Engineer: The target is the non-specific lipid-transfer protein of Gerbera hybrida: ISCGQVTSGLVPCFGYLAAGGPVPPACCNGVRGLNNAAKTTPDRQTACGCLKGILAANTRINLNNANSLPGKCGISIGYKITPNIDCSKIH

The starting binder is a nanobody: QLQLVESGGGLVQAGGSLRLSCTASGSLIAEGWFRQGPGKEREFVAVIDLKNGNTYYVDSVKGRFTISRDNAKNTLYLQMNSLKSEDTAVYYCAAVSESNPYGLYWGKGTRVTVSS

This is the structural model for those sequences.
């Protein structure tokens, strides 16, 4: 899994991430696709690092919206998305 | 560094068609369209993943809009058919760059007005 794949899968989500409101179905399809692609502990740690990079690069992302998104798509990722998360501790 | 230039906006009657273009100045891994209608937030319209060719659309445009790309010209298109007044918006080209894949790069936008 690569950060280009993570960002590309989340393109449909960027409106929701900035402004809230309804989550487009294409956004949830992207979230599910990334969750399914991150099968191993190294995959999940890599995806975590990508999400940190996305937060850092896109300061208009609302952190509450980012943390609400997996649940709105029926996915549990098991950690909070924050700028200071230690991705090496993700299992 | 990466530049995205939209064109093709204009005034069109309901039921009509319009094609938007977006020319890019760099290597991309995904490219798409967002729009912002009057008094609304910017919303996702369509995207193409350039690695696998898959396309995704917001439900309100499925069957009416088609996203496509001419890779030789590094140009993205949005063919908009059966236009409705609710399609009136500024349309923005957006891209994920190969060299900095953590965010979206945005064009300046092109205005589409659909009159009844």
């Amino acid at each position: 899994i690569s950060c280009g794949q993570v960002t590309s899968g989340l393109v449909p989500c960027f409106g929701y991430l900035a402004a809230g409101g309804p989550v487009p179905p294409a956004c949830c399809n992207g979230v599910r696709g990334l969750n399914n692609a991150a099968k191993t502990t190294p995959d999940r740690q890599t995806a975590c690092g990508c999400l940190k990079g996305i937060l850092a690069a896109n300061t208009r992302i609302n952190l509450n919206n980012a943390n609400s998104l997996p649940g709105k798509c029926g996915i549990s990722i098991g950690y909070k998305i924050t700028p200071n998360i230690d991705c090496s501790k993700i299992h | 560094q990466l530049q995205l230039v939209e064109s093709g906006g204009g005034l069109v009657q309901a039921g009509g068609s319009l094609r938007l273009s977006c020319t890019a100045s760099g290597s991309l891994i995904a490219e798409g369209w967002f729009r912002q209608g009057p008094g609304k937030e910017r919303e996702f319209v369509a995207v193409i993943d350039l690695k696998n060719g898959n396309t995704y659309y917001v439900d309100s445009v499925k069957g009416r809009f088609t996203i496509s790309r001419d890779n030789a010209k590094n140009t993205l298109y949005l063919q908009m058919n059966s236009l409705k007044s609710e399609d009136t918006a500024v349309y923005y080209c957006a891209a994920v760059s190969e060299s900095n894949p953590y965010g979206l790069y945005w064009g300046k936008g092109t205005r589409v007005t659909v009159s009844s």

Where do they meet?

Analyst: On a largely helical surface. Binder Phe34, Val47 and Leu104 cover a hydrophobic patch around target Val11 and Phe14, while the backbones of binder Pro101 and Tyr102 hydrogen-bond to target Thr7 and Asn58, respectively. Numbering runs sequentially along each chain, not by an antibody scheme. All structures and outcomes here are computed predictions about the interface, not measurements.

Engineer: Binder Val96 rests against target Thr7. Would you expect V96Y to help the binder engage the target?

Analyst: No, it should hinder engagement severely. No reliable bound arrangement emerges, perhaps because a tyrosine ring needs more room than this position offers.

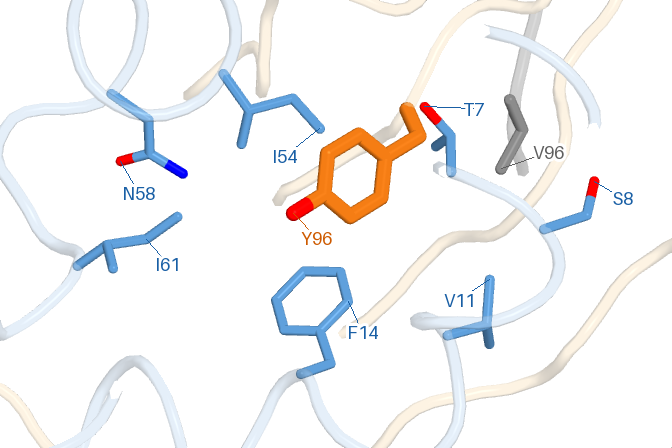
V96Y near target Thr7, Val11 and Phe14, with the old side chain gray, the new one orange and target residues blue. Each close-up shows one of several predicted models, with close polar atoms joined by dashes; the description keeps to bonds found in a majority of the models.

Engineer: Binder Pro101 touches target Gly4, besides bonding to Thr7. Does P101L retain, exceed or fall short of the binding of the parent, our best design so far?

Analyst: It is predicted to fall short. Leucine keeps both interactions and adds target Cys3, while other binder residues gain target Pro24, Ala26 and Cys50. Proline's restraint on the loop may be worth more than the extra contact.

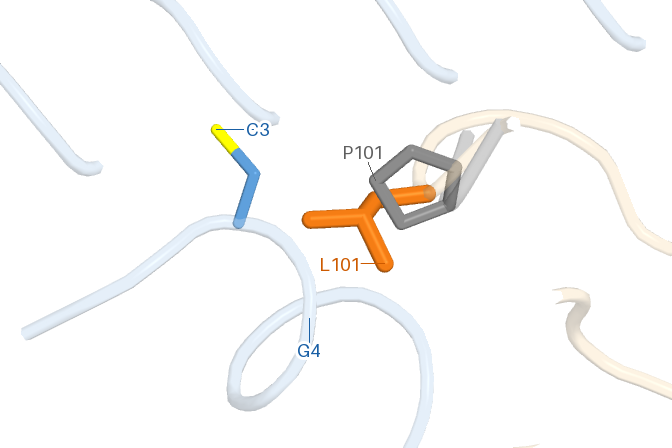
P101L beside target Cys3 and Gly4.

Engineer: Binder Leu104 lies against target Val11 and Phe14. How would L104V change engagement?

Analyst: It should weaken it greatly, and the binder cannot be placed with confidence. Valine is shorter and branches nearer the backbone, so it may not reach the hydrophobic patch.

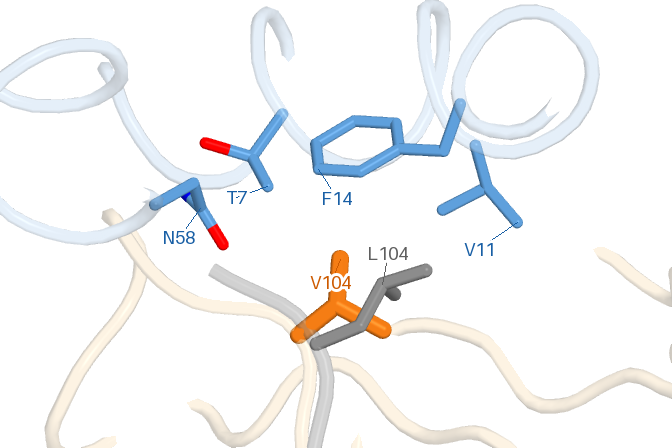
L104V with target Thr7, Val11, Phe14 and Asn58.

Engineer: V96I/G103P/L104M replaces that same leucine, the valine on target Thr7, and binder Gly103, which grazes target Thr7 and Asn58. Does it strengthen or weaken the complex?

Analyst: It weakens the modelled complex sharply, leaving no dependable pose. Isoleucine could crowd the interface, or proline could distort the loop, but this trial cannot separate the changes.

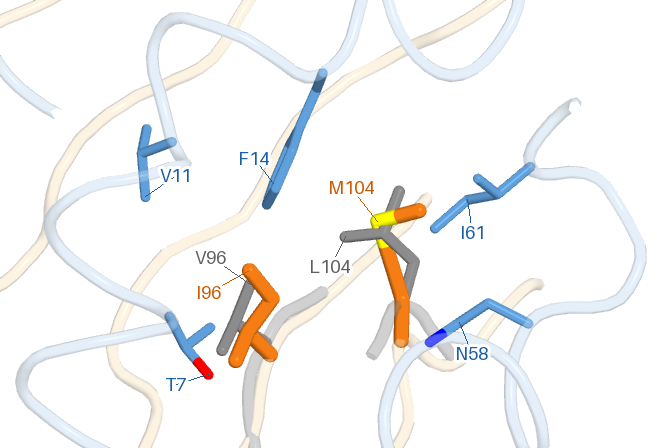
L104M and V96I near target Thr7, Val11 and Phe14, with the old binder laid onto the new pose.

Engineer: Binder Tyr102 contacts target Cys3, Gly53 and Ile54. Would you expect Y102L to help?

Analyst: Yes, it should help, and this becomes the parent. Leucine gives up target Ile54 but keeps Cys3, Gly53 and the backbone bond to Asn58. The backbone of binder Leu104 now also bonds to that asparagine, so the smaller side chain may let the loop settle more favorably.

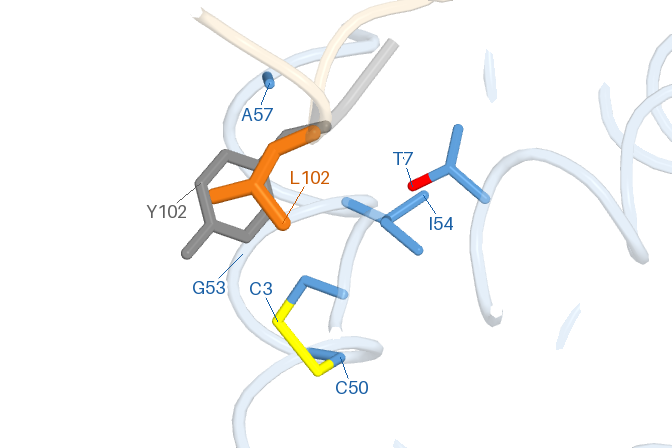
Y102L among target Cys3, Gly53 and Ile54.

Engineer: Binder Asp49 has no steady partner, Leu102 meets target Cys3 and Gly53, and binder Leu104 meets target Phe14. Does D49Y/L102Y/L104M match, exceed or fall short of the parent?

Analyst: Its predicted binding falls short. Binder Tyr49 touches target Ser8 and hydrogen-bonds to its backbone, binder Tyr102 regains target Ile54, and the methionine spans target Val11 and Phe14. Meanwhile, binder Tyr56 loses target Ala26, and binder Pro101 trades target Gly4 for Cys3. Undoing Y102L may contribute, though no change is isolated here.

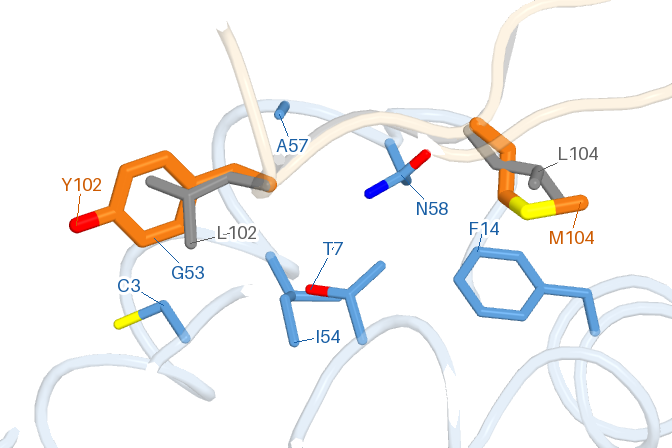
L102Y and L104M with target Cys3, Phe14, Ile54 and Asn58.

Engineer: In the parent, binder Ile29 only brushes target Gly4 and Ser8. How would I29L affect engagement?

Analyst: It strengthens predicted engagement and is carried forward. Leucine sits against target Gly4. Glycine leaves the helix backbone exposed, and leucine's branching may fit that shallow surface better in this parent.

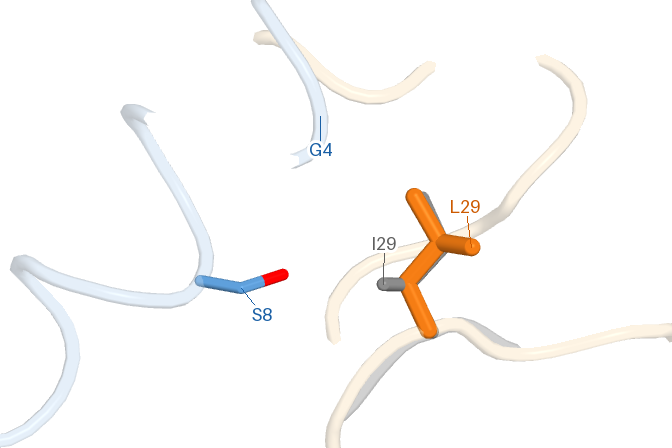
I29L beside target Gly4 and Ser8.

Engineer: Binder Leu102 still touches target Cys3 and Gly53, binder Gly103 skims target Ala57 and Asn58, and binder Leu104 covers target Phe14. Does L102F/G103R/L104M strengthen or weaken the complex?

Analyst: It strengthens it slightly in the prediction, making a new parent. Phenylalanine adds target Ile54, methionine adds target Val11, and both keep their backbone bonds to Asn58. Arginine makes only glancing contact, and binder Pro101 loses target Gly4. Broader hydrophobic coverage may explain the gain, but the credit belongs to the combination.

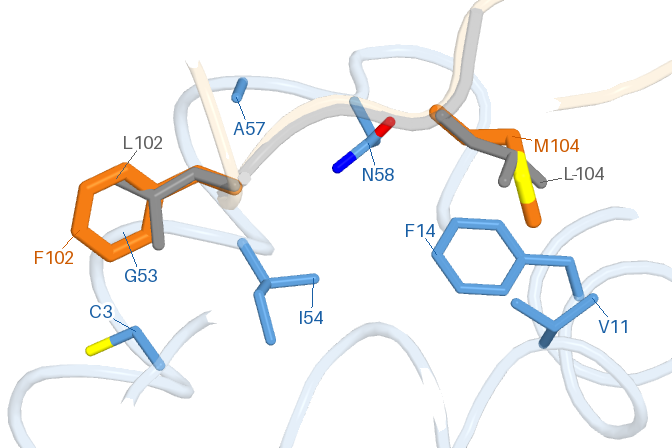
L102F and L104M with target Cys3, Val11, Phe14 and Ile54.

Engineer: Binder Arg103 hardly reaches target Ala57 and Asn58. Would you expect R103S to help?

Analyst: No, it should hinder engagement, so arginine stays. Serine makes the same faint contacts, which leaves the difference unexplained.

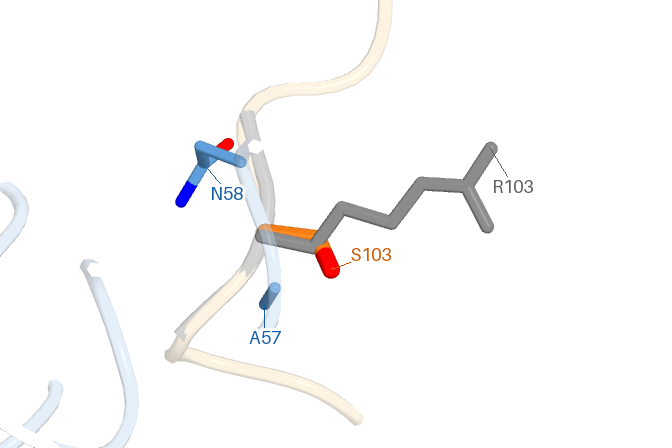
R103S near target Ala57 and Asn58.

Engineer: Binder Phe102 lies on target Cys3, Gly53 and Ile54. Does F102Y retain, exceed or fall short of the parent's binding?

Analyst: It is predicted to roughly retain it, and the parent stands. Tyrosine keeps those contacts and the backbone bond to target Asn58, although binder Val47 loses target Pro12. The hydroxyl seems to add nothing useful on this mostly nonpolar surface.

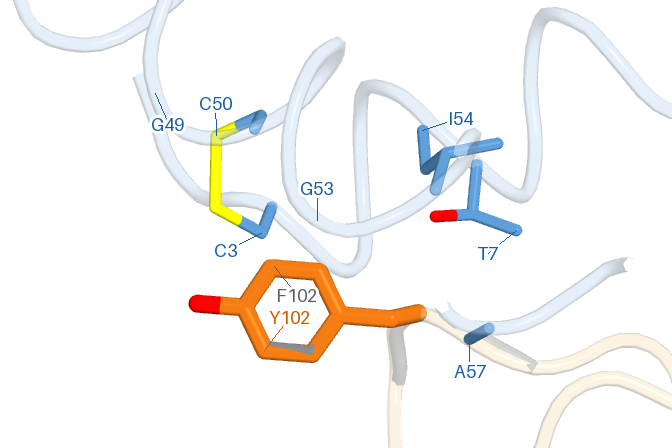
F102Y among target Cys3, Cys50, Gly53 and Ile54.

Engineer: Binder Leu29 rests on target Gly4. How would reverting it with L29I change engagement?

Analyst: It should leave engagement about the same, so leucine stays. Isoleucine now reaches target Gly4 too, while binder Val47 loses target Pro12. Leucine's earlier advantage apparently depends on the rest of the binder.

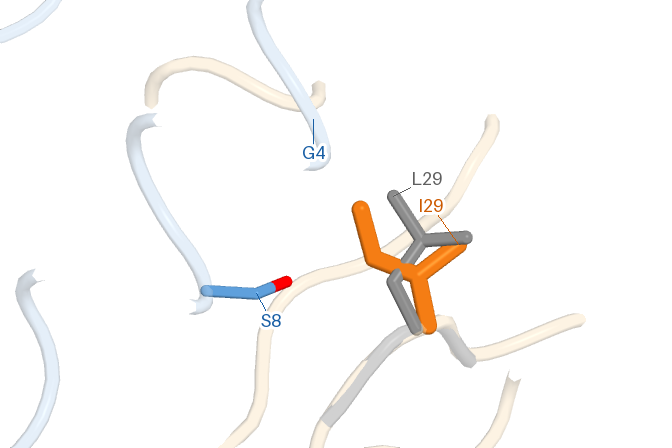
L29I beside target Gly4 and Ser8.

Engineer: Binder Val96 still sits against target Thr7. Does V96L strengthen or weaken the complex?

Analyst: It weakens the predicted complex greatly. Leucine meets target Val11 and Phe14 instead, and the binder shifts. Its Leu29 moves from target Gly4 to Val11, its Ala30 from Ser8 to Phe14, and its Phe34 from Val11 to Gly15. Together with V96Y, this suggests that larger side chains do not fit here.

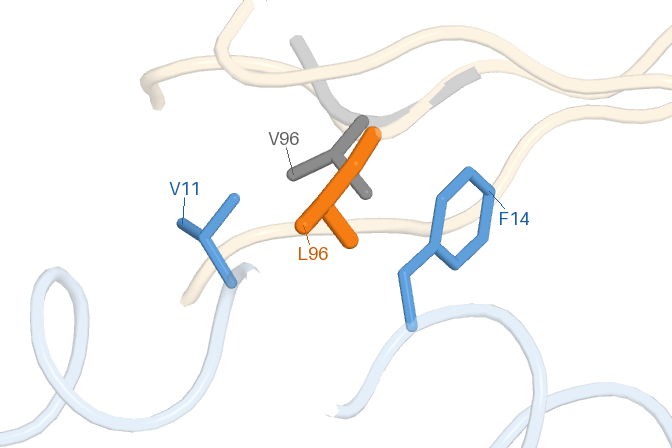
V96L near target Val11 and Phe14, with the old binder superimposed on the new pose.

Engineer: Binder Ala30 touches target Ser8, binder Tyr56 grazes target Ala26, and binder Phe102 covers target Cys3, Gly53 and Ile54. Would you expect A30M/Y56R/F102N to help?

Analyst: No, it should hinder engagement. Methionine adds target Val11, and arginine contacts target Pro12 and Ala26 while hydrogen-bonding to the Ser8 backbone. Other contacts form too, but asparagine loses target Cys3 and binder Val47 loses target Pro12. A polar amide may suit that nonpolar surface poorly, though any of the changes could be responsible.

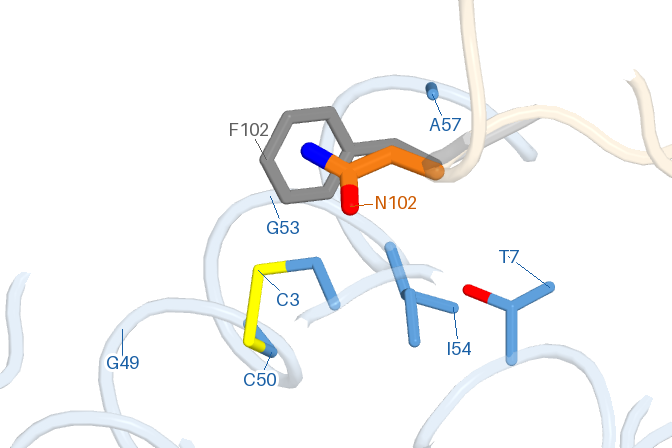
F102N among target Cys3, Gly53 and Ile54.

Engineer: Binder Pro101 bonds through its backbone to target Thr7. Does P101S retain, exceed or fall short of the parent's binding?

Analyst: It is predicted to fall far short. Serine loses that bond and only skims target Thr7, Gly53, Ile54, Ala57 and Asn58. The binder shifts, its Leu29, Ala30 and Phe34 leaving target Gly4, Ser8 and Val11, respectively. Since both leucine and serine fare worse, proline probably holds the loop in a useful shape.

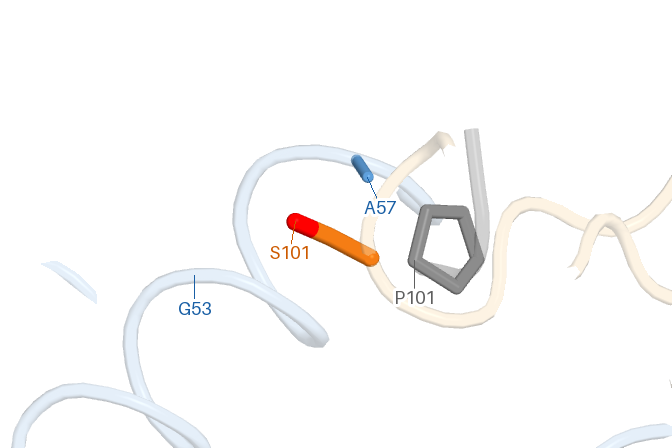
P101S near target Gly53 and Ala57, with the old binder overlaid on the new pose.

Engineer: Which design comes out best overall?

Analyst: The one carrying I29L/Y102F/G103R/L104M. Its modelled interface is confident, and its predicted binding is far better than the starting design's. Its sequence is: QLQLVESGGGLVQAGGSLRLSCTASGSLLAEGWFRQGPGKEREFVAVIDLKNGNTYYVDSVKGRFTISRDNAKNTLYLQMNSLKSEDTAVYYCAAVSESNPFRMYWGKGTRVTVSS

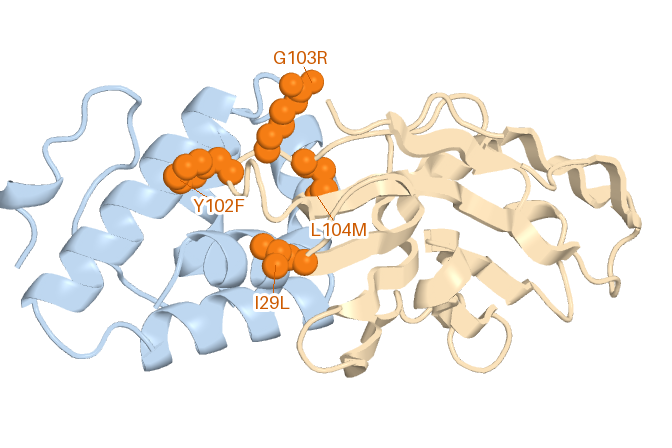
The whole final complex, with the target pale blue, the binder pale orange and side chains that differ from the start as orange spheres.

Engineer: What does this target want from a binder?

Analyst: The predictions favor hydrophobic coverage, held in place by backbone hydrogen bonds from binder position 101 to target Thr7, and from 102 and 104 to target Asn58. In that binder loop, they favor compact valine at 96 and proline at 101. Position 102 takes leucine or, in the final loop, an aromatic ring against target Cys3 and Gly53. Position 104 suits leucine or methionine, long enough to join binder Phe34 on the target's Val11 and Phe14 patch.

Around this core, binder Phe44 and Val47 cover target Pro12, and leucine or isoleucine at binder position 29 covers target Gly4. Arginine is favored over serine at binder position 103, for unclear reasons.

The predictions argue against enlarging 96, shortening 104 or replacing the proline at 101. They also caution against chasing contacts alone, since several variants gain contacts yet are expected to bind less well.